Engineer: The target is a bacterial peptidyl-prolyl cis-trans isomerase.

Target sequence: MVIIEMENGGVMKAELYPETAPKTVENFIKLVKEGFYDGLIFHRVIPGFMIQGGCPEGTGMGGPGYSIFGEFEQNGFPNPVKHTRGVLSMARAMDPDSAGSQFFIMHEAAPHLDGSYAAFGKVVEGMEVVDQIASQPTDRNDRPKEEQKIRRITIE

Starting minibinder: QYSPKLEALLKEFRLRFGIDPDEMSDEELIELAKELKEESEAQSAAMKAAAEKNKGSPVKPLLLVLYMFYSDKAEAAEALIEALEAQ

In silico complex, binder last:
Amino acid sequence: MVIIEMENGGVMKAELYPETAPKTVENFIKLVKEGFYDGLIFHRVIPGFMIQGGCPEGTGMGGPGYSIFGEFEQNGFPNPVKHTRGVLSMARAMDPDSAGSQFFIMHEAAPHLDGSYAAFGKVVEGMEVVDQIASQPTDRNDRPKEEQKIRRITIE
Amino acid sequence: QYSPKLEALLKEFRLRFGIDPDEMSDEELIELAKELKEESEAQSAAMKAAAEKNKGSPVKPLLLVLYMFYSDKAEAAEALIEALEAQ
């Protein structure tokens, strides 16, 4: 279980799926324990779709200096998790093995992502915080006009 | 000769575009990155426009993924241009 605390006081709890996406969860927990996500933002927000964050540069370009294996069906790795509301999944470039630190949280279900992305957890409490972030005014690049900053992520 | 920051930006550029710039001068690389940035921005705008035309369709989230891929490519190219011009 991870606790995502927003700088404005919002709190989300997410369950992780280490048996489904073991390397993805291992990497996420490692980055959490290092404080990697502390002070990072949700830099891309698309209501009705997802919120995306975890970029150290705050731009969508960047990660932890390495990438991990893509734990999803289209990359030859069984992952039966469906991209339903609240699911956590890894952002990536076109290369299936390009995920690093960036992740997204589903605002609404998007079934065509199933088997194409490494879903690795789900929000179990605080979905209203996801909804609040998703509703923020954005510029034309879907960047929130007021920063949606993570104070810290901790392990329960 | 590149700083660690510039090496990281080059790594992102290679990842996003699938291009090996190792035999290019800085000026050649800046020119290529400018072309790729412009191309990526056009592709991003086209995917966003297509997603807007497909409101309520199951294809819209796929178009949004493509929009995001091209937006990220444009940003990688821009960051590399800025770093090369600043050195």
């Amino acid at each position: 279980m991870v606790i995502i605390e927003m700088e404005n006081g919002g709190v989300m709890k997410a369950e992780l799926y280490p048996e489904t996406a073991p390397k993805t969860v291992e990497n996420f927990i490692k980055l959490v324990k290092e404080g990697f996500y502390d002070g990072l933002i949700f830099h891309r927000v698309i209501p009705g779709f997802m919120i995306q964050g975890g970029c150290p540069e705050g731009t969508g370009m960047g990660g932890p200096g390495y990438s991990i294996f893509g734990e999803f069906e289209q990359n030859g790795f069984p992952n039966p998790v469906k991209h339903t509301r609240g699911v956590l999944s890894m952002a990536r470039a076109m290369d299936p093995d390009s995920a690093g630190s960036q992740f997204f949280i589903m605002h609404e279900a998007a079934p065509h992502l199933d088997g194409s992305y490494a879903a690795f957890g789900k929000v179990v409490e605080g979905m209203e915080v996801v909804d609040q972030i998703a509703s923020q005014p954005t510029d034309r690049n879907d960047r929130p006009k007021e920063e949606q900053k993570i104070r810290r992520i901790t392990i329960e | 000769q590149y700083s660690p920051k510039l090496e990281a930006l080059l790594k992102e550029f290679r990842l996003r575009f699938g291009i090996d710039p190792d035999e290019m001068s800085d000026e050649e690389l800046i020119e290529l990155a400018k072309e790729l940035k412009e191309e990526s921005e056009a592709q991003s705008a086209a995917m966003k426009a297509a997603a807007e035309k497909n409101k309520g369709s199951p294809v819209k989230p796929l178009l949004l993924v493509l929009y995001m891929f091209y937006s990220d490519k444009a940003e990688a190219a821009e960051a590399l241009i800025e770093a090369l011009e600043a050195q």

Analyst: All structures and binding effects discussed here are computed predictions, not measurements.

Engineer: The first trial is p.Glu12Leu + p.Leu15Phe, in the binder's first helix. Glu12 rests against target Met61, and Leu15 against target Ser98. Is the interaction likely to be reinforced?

Analyst: No, likely undermined. Leu12 still meets Met61, while Phe15 lies against target Asp95. Elsewhere, contacts come and go, with binder Lys48 losing its hydrogen bond to the backbone of target Arg140. The larger ring may disturb the fit, but neither mutation is isolated.

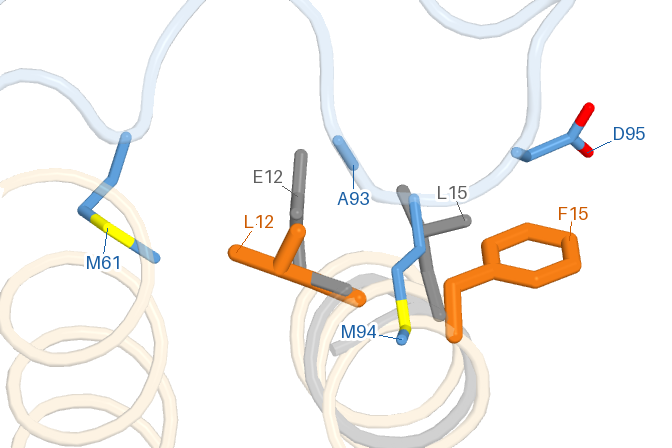
Close-up of p.Glu12Leu + p.Leu15Phe with target Met61, Ala93, Met94 and Asp95; old side chains are gray, new ones orange and target residues blue. In every panel, a dashed line is a polar contact in that particular model; the text follows the consensus of the predictions, so the two can differ.

Engineer: Next is p.Glu12Val + p.Val65Ile. Glu12 leans on Met61, and Val65, in the third helix, grazes target Phe49, Leu113 and Tyr117. Is the effect on affinity positive, negative or null?

Analyst: Strongly negative, by prediction, and no reliable binding pose emerges. Valine may be too short at 12, or isoleucine too bulky at 65.

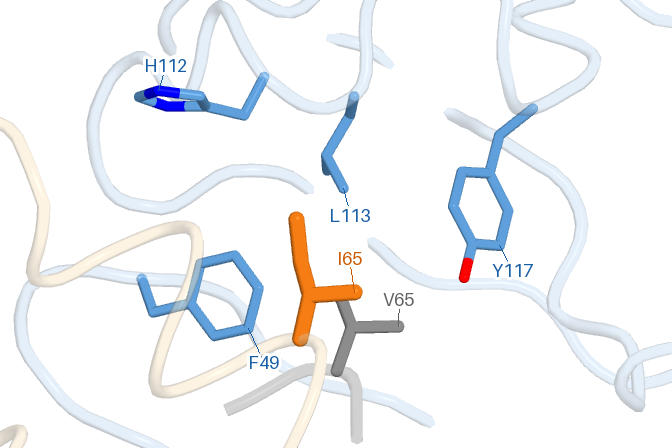
Close-up of p.Val65Ile with target Phe49, His112, Leu113 and Tyr117.

Engineer: Binder Asp72, in the third helix, forms a salt bridge with target Arg44. Keep or toss p.Asp72Tyr, binding-wise?

Analyst: Toss; predicted binding worsens sharply, and the binder cannot be placed with confidence. Tyrosine removes the negative charge that pairs with the arginine and adds a ring that probably fits poorly.

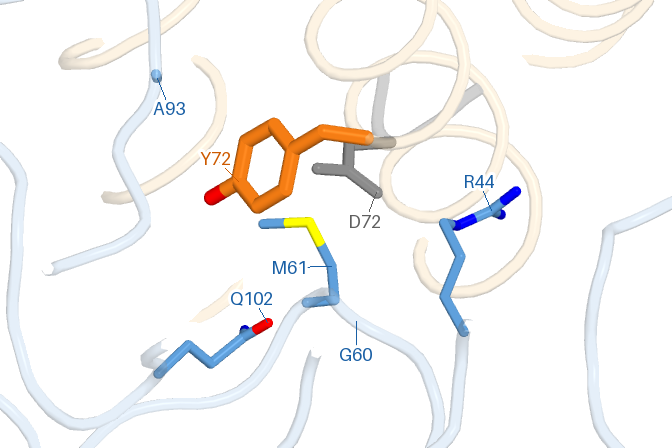
Close-up of p.Asp72Tyr with target Arg44, Gly60, Met61, Ala93 and Gln102.

Engineer: Imagine a binder differing from the baseline, our best design so far, only by p.Tyr70Pro. Tyr70 sits in the third helix without consistently touching the target. How would affinity compare?

Analyst: Much lower predicted affinity, with no dependable pose. Proline lacks the backbone NH that a helix needs for hydrogen bonding, so it probably distorts the helix carrying much of the interface.

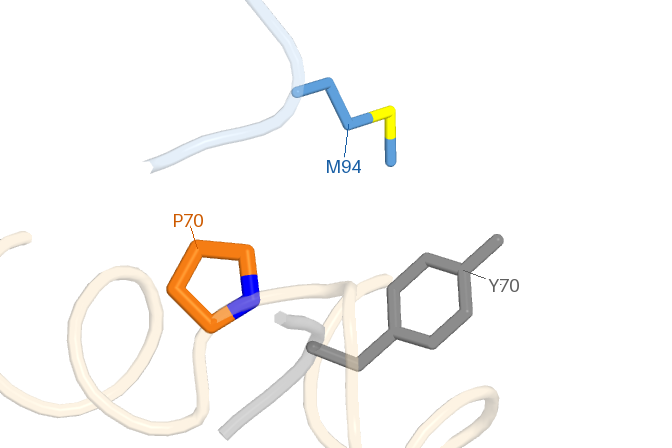
Close-up of p.Tyr70Pro with target Met94.

Engineer: Binder Glu12 contacts Met61, and Phe69, in the third helix, lies against target Ala93 and Met94. Is p.Glu12Lys + p.Phe69Leu likely to reinforce the interaction?

Analyst: No, it is likely left as is, so the baseline stays. Lys12 only brushes Met61, and Leu69 skims Tyr117, while binder Val65 settles against Phe49 and Leu113. Gains and losses may cancel, and neither the acid at 12 nor the ring at 69 appears indispensable.

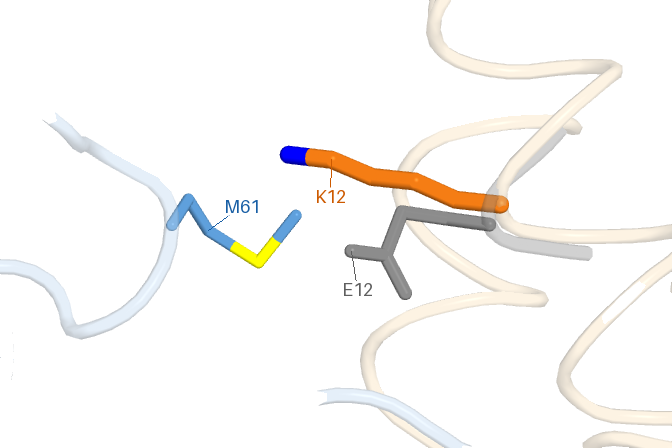
Close-up of p.Glu12Lys with target Met61.

Engineer: What about p.Asp72Pro, replacing the salt-bridge partner of target Arg44? Positive, negative or null?

Analyst: Negative for predicted affinity. A pose survives, but Pro72 hardly reaches Arg44. As with tyrosine, the missing charge is a plausible cause, and proline may also strain the helix.

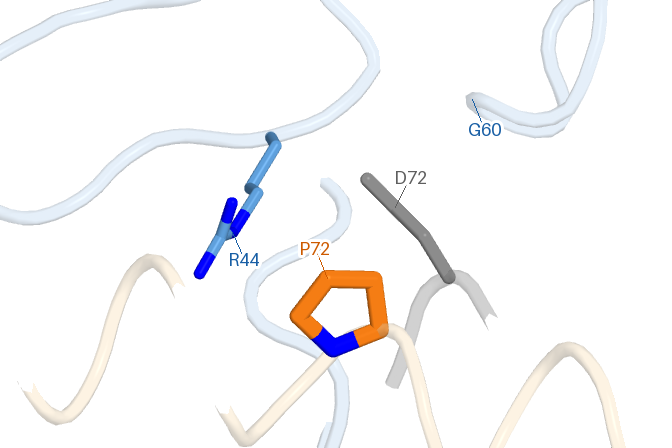
Close-up of p.Asp72Pro with target Arg44 and Gly60.

Engineer: Now p.Asp72Glu + p.Ala76Gly. Asp72 pairs with Arg44, and Ala76, a helical turn along, sits against target Met61. Keep or toss?

Analyst: Toss; modelled binding is far weaker, with no trustworthy pose. Glutamate keeps the charge but may position it badly, while glycine removes a packing methyl group and loosens the helix. Either could be responsible.

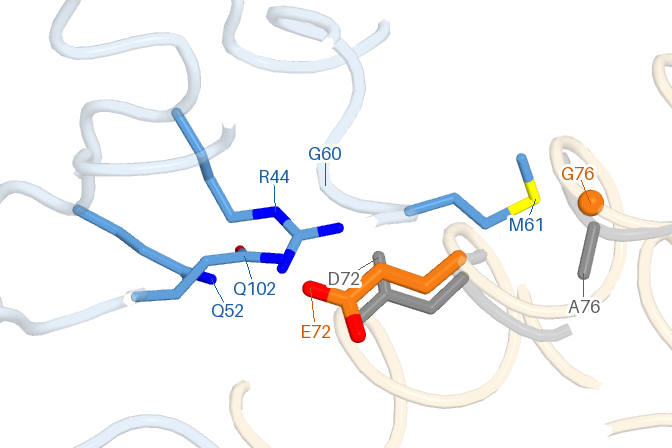
Close-up of p.Asp72Glu + p.Ala76Gly with target Arg44, Gln52, Gly60, Met61 and Gln102.

Engineer: Suppose the only difference is p.Glu75Leu. Glu75, in the binder's third helix, touches target Thr59. How would affinity compare?

Analyst: Higher predicted affinity, making this the new baseline. Leu75 lies against Met61 instead. Leucine suits a helix, and its nonpolar side chain probably covers the exposed methionine more favorably than a charged one could.

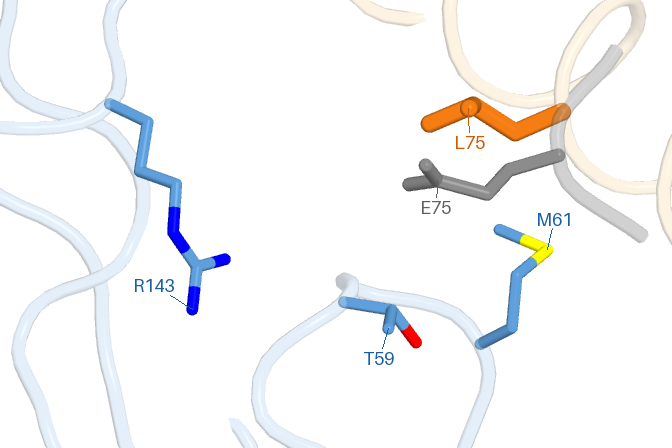
Close-up of p.Glu75Leu with target Thr59, Met61 and Arg143.

Engineer: In this baseline, Arg16 in the first helix lightly touches target Gly60 and Ala93, and Leu64 in the third rests on target Phe49. Is p.Arg16Lys + p.Leu64Ile likely to reinforce the interaction?

Analyst: No, it is likely undermined severely, and the pose becomes uncertain. Both mutations look conservative, but isoleucine branches next to the backbone and may fit Phe49 poorly. Lysine's share cannot be separated out.

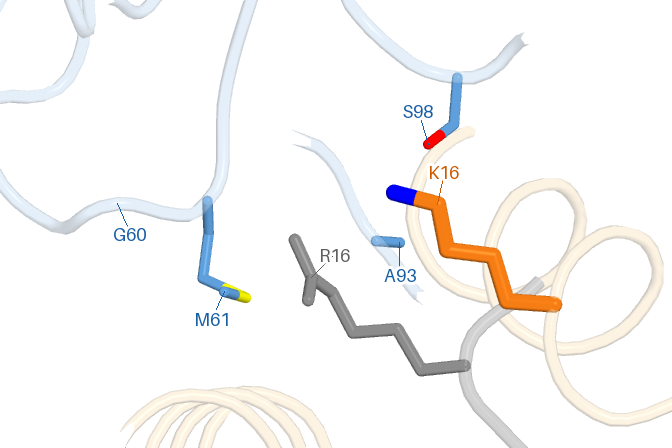
Close-up of p.Arg16Lys with target Gly60, Met61, Ala93 and Ser98.

Engineer: Take p.Glu12Asp + p.Val65Ile. Glu12 lies on Met61, and Val65 is at the edge of contact with Phe49, Leu113 and Tyr117. Is the effect positive, negative or null?

Analyst: Predicted to be negative. The shorter Asp12 scarcely reaches Met61, Ile65 presses on Leu113, and binder Leu15 loses touch with Ala93. Both trials containing Ile65 fare worse, but both also shorten residue 12, so the cause stays open.

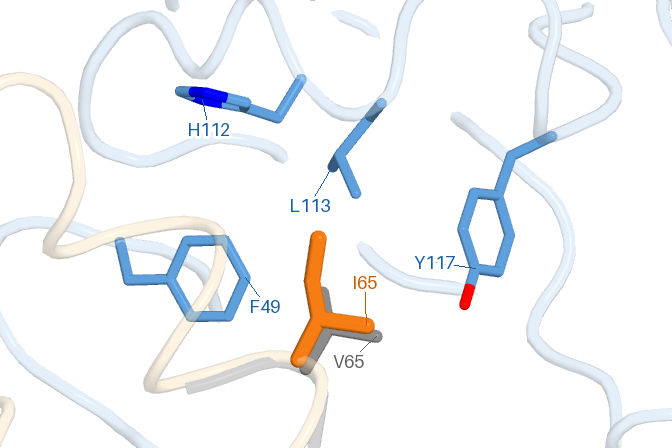
Close-up of p.Val65Ile with target Phe49, His112, Leu113 and Tyr117.

Engineer: And p.Glu12Met alone, where the binder's glutamate meets Met61? Keep or toss?

Analyst: Toss; computed binding falls steeply, leaving no credible pose. The contacts don't explain this, since methionine would seem a natural neighbor for Met61. A nonpolar partner evidently doesn't guarantee that a nonpolar replacement helps.

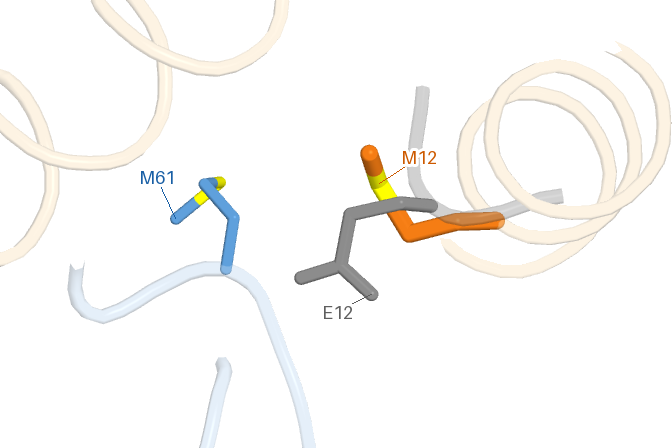
Close-up of p.Glu12Met with target Met61.

Engineer: Picture the baseline with just p.Ala8Lys. Ala8, in the first helix, has no lasting contact with the target. How does affinity compare?

Analyst: Predicted affinity is roughly unchanged, and the mutation isn't carried forward. Lys8 forms a salt bridge with target Glu57, but such a pair at the rim may gain little over contact with water.

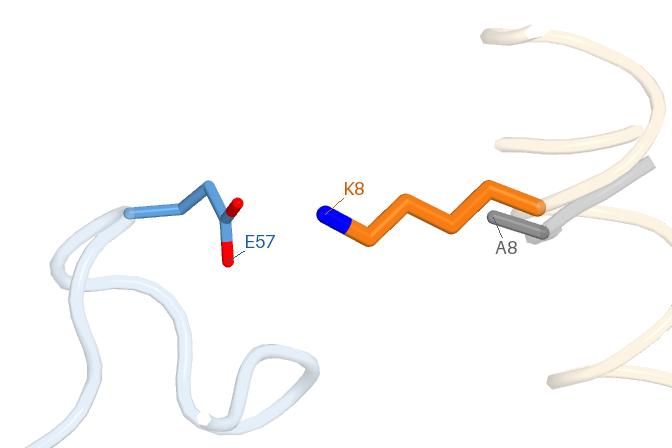
Close-up of p.Ala8Lys with target Glu57.

Engineer: Binder Phe69 now rests against target Met94. Is p.Phe69Tyr likely to reinforce the interaction?

Analyst: Yes, likely reinforced, and it joins Leu75 in the baseline. Tyr69 itself makes no steady contact, but the pose shifts. Binder Lys11 gains a salt bridge with Asp95, and Glu12 leaves Met61 to touch Ala93 and hydrogen-bond to the Met94 backbone. Binder Pro58 loses its backbone hydrogen bond to target His112. The benefit seems indirect, perhaps coming from the first helix's new position.

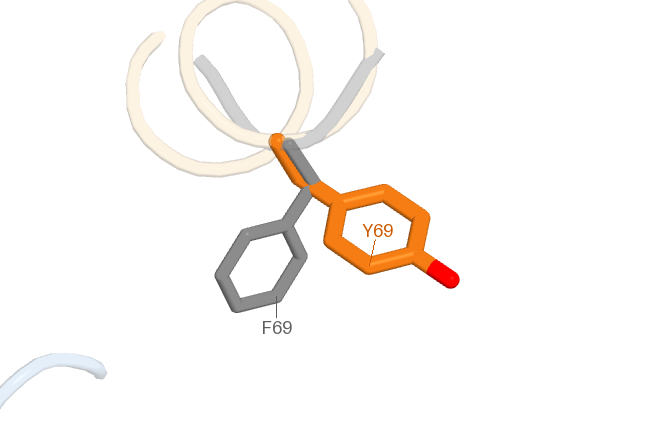
Close-up of p.Phe69Tyr, with no target residue near enough to be drawn.

Engineer: Next, p.Lys5Arg + p.Lys60Tyr, in the binder's first and third helices. Neither lysine regularly touches the target. Positive, negative or null?

Analyst: Strongly negative in the predictions. Neither replacement makes steady contact, yet the binder moves. Lys11 gives up Asp95 for a hydrogen bond to the backbone of target Gly65, and Glu12 returns to Met61. Why these mutations move it is unclear.

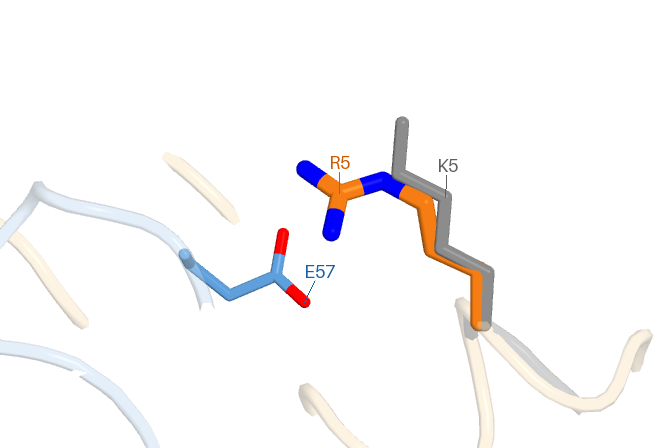
Close-up of p.Lys5Arg with target Glu57.

Engineer: Binder Val65 now nestles against Phe49 and Leu113. Keep or toss p.Val65His?

Analyst: Toss; binding is predicted to worsen greatly, and no convincing pose remains. A larger, polar ring probably suits this hydrophobic patch badly. Together with the isoleucine trials, that suggests little room beyond valine.

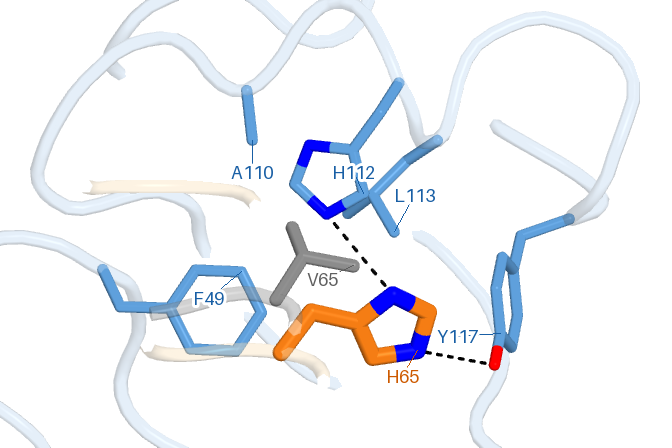
Close-up of p.Val65His with target Phe49, Ala110, His112, Leu113 and Tyr117.

Engineer: Imagine p.Lys5Arg + p.Leu10Met, at first-helix positions with no stable target contact. How would affinity compare with the baseline?

Analyst: Lower, as modelled. Both replacements stay off the target, but the pose shifts again, breaking the Lys11 salt bridge to Asp95 and the Glu12 hydrogen bond to Met94. That arrangement may be fragile. Arg5 appears in both trials that disrupt it, though never alone.

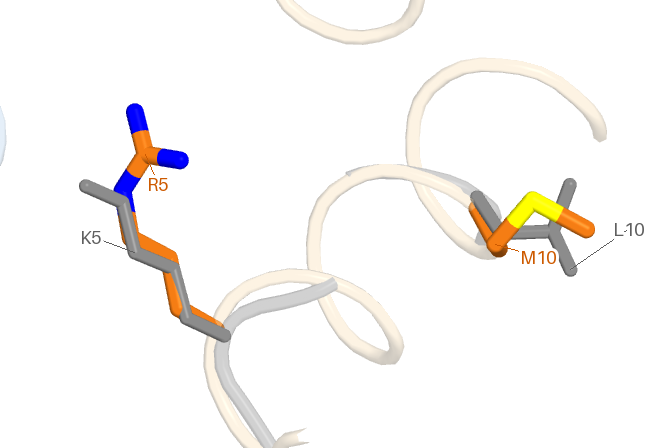
Close-up of p.Lys5Arg + p.Leu10Met, with no target residue near enough to be drawn.

Engineer: Now p.Arg16Gln + p.Tyr69Ile. Binder Arg16 lies against Met94, and Tyr69 has no consistent target contact. Is the interaction likely to be reinforced?

Analyst: Yes, likely reinforced by a large margin, so both mutations are kept. Gln16 rests on Ala93, and Ile69 lightly touches Met94 and Tyr117. Binder Leu15 lies against Asp95 and forms a backbone-to-backbone hydrogen bond with it. Glu12 returns to Met61, and the Lys11 salt bridge disappears, so that bridge is apparently dispensable. Smaller side chains may let the target loop around Met94 settle against the binder, but neither mutation can take the credit alone.

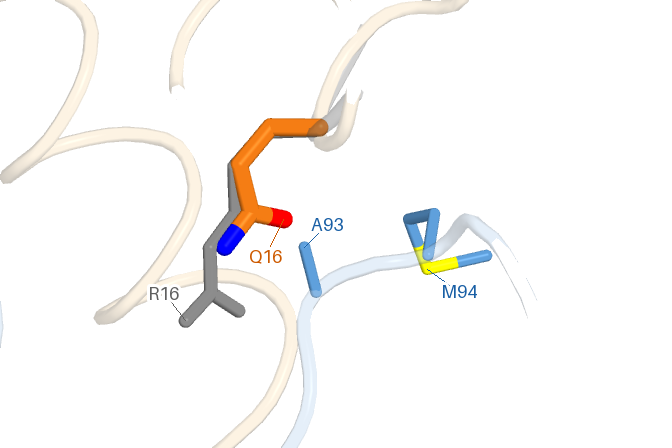
Close-up of p.Arg16Gln with target Ala93 and Met94.

Engineer: Which design is best overall?

Analyst: This last one, which differs from the start by p.Arg16Gln + p.Phe69Ile + p.Glu75Leu. It is predicted to bind far better than the starting design, with a confidently modelled interface.

Final sequence: QYSPKLEALLKEFRLQFGIDPDEMSDEELIELAKELKEESEAQSAAMKAAAEKNKGSPVKPLLLVLYMIYSDKALAAEALIEALEAQ

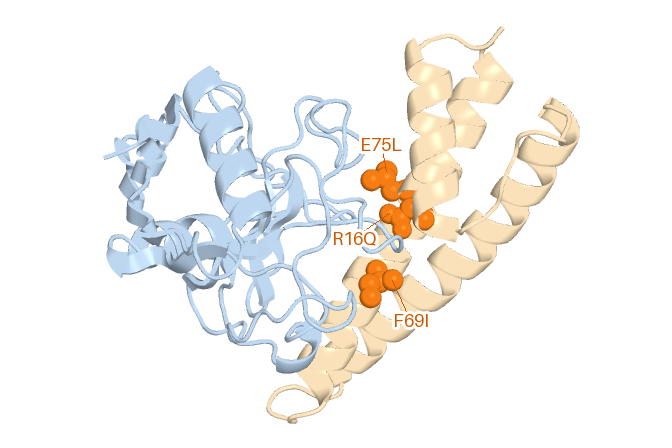
The whole final complex, with the target pale blue, the binder pale orange and side chains that differ from the start as orange spheres.

Engineer: What does this target want from a binder?

Analyst: The predictions favor an intact third helix with nonpolar side chains around a short acid, Asp72, which pairs with target Arg44. Binder Leu64, Val65 and Met68 cover target Phe49, with Val65 also reaching Leu113. Leu75, Ala76 and Ala79 gather around target Met61, where leucine in place of Glu75 is a gain attributable to one mutation. Binder Leu62 hydrogen-bonds through its backbone to target His112, and Tyr67 to target Asp142, though neither position is varied.

On the first helix, they favor keeping Glu12 beside Met61 and Leu15 against the Asp95 loop, with neutral Gln16 accompanied by Ile69 on the third helix. They disfavor proline within the third helix, replacing Asp72, a large polar residue at 65 and nonpolar replacements at 12. An extra salt bridge at the rim need not improve predicted binding, and mutations that never touch the target can still weaken it.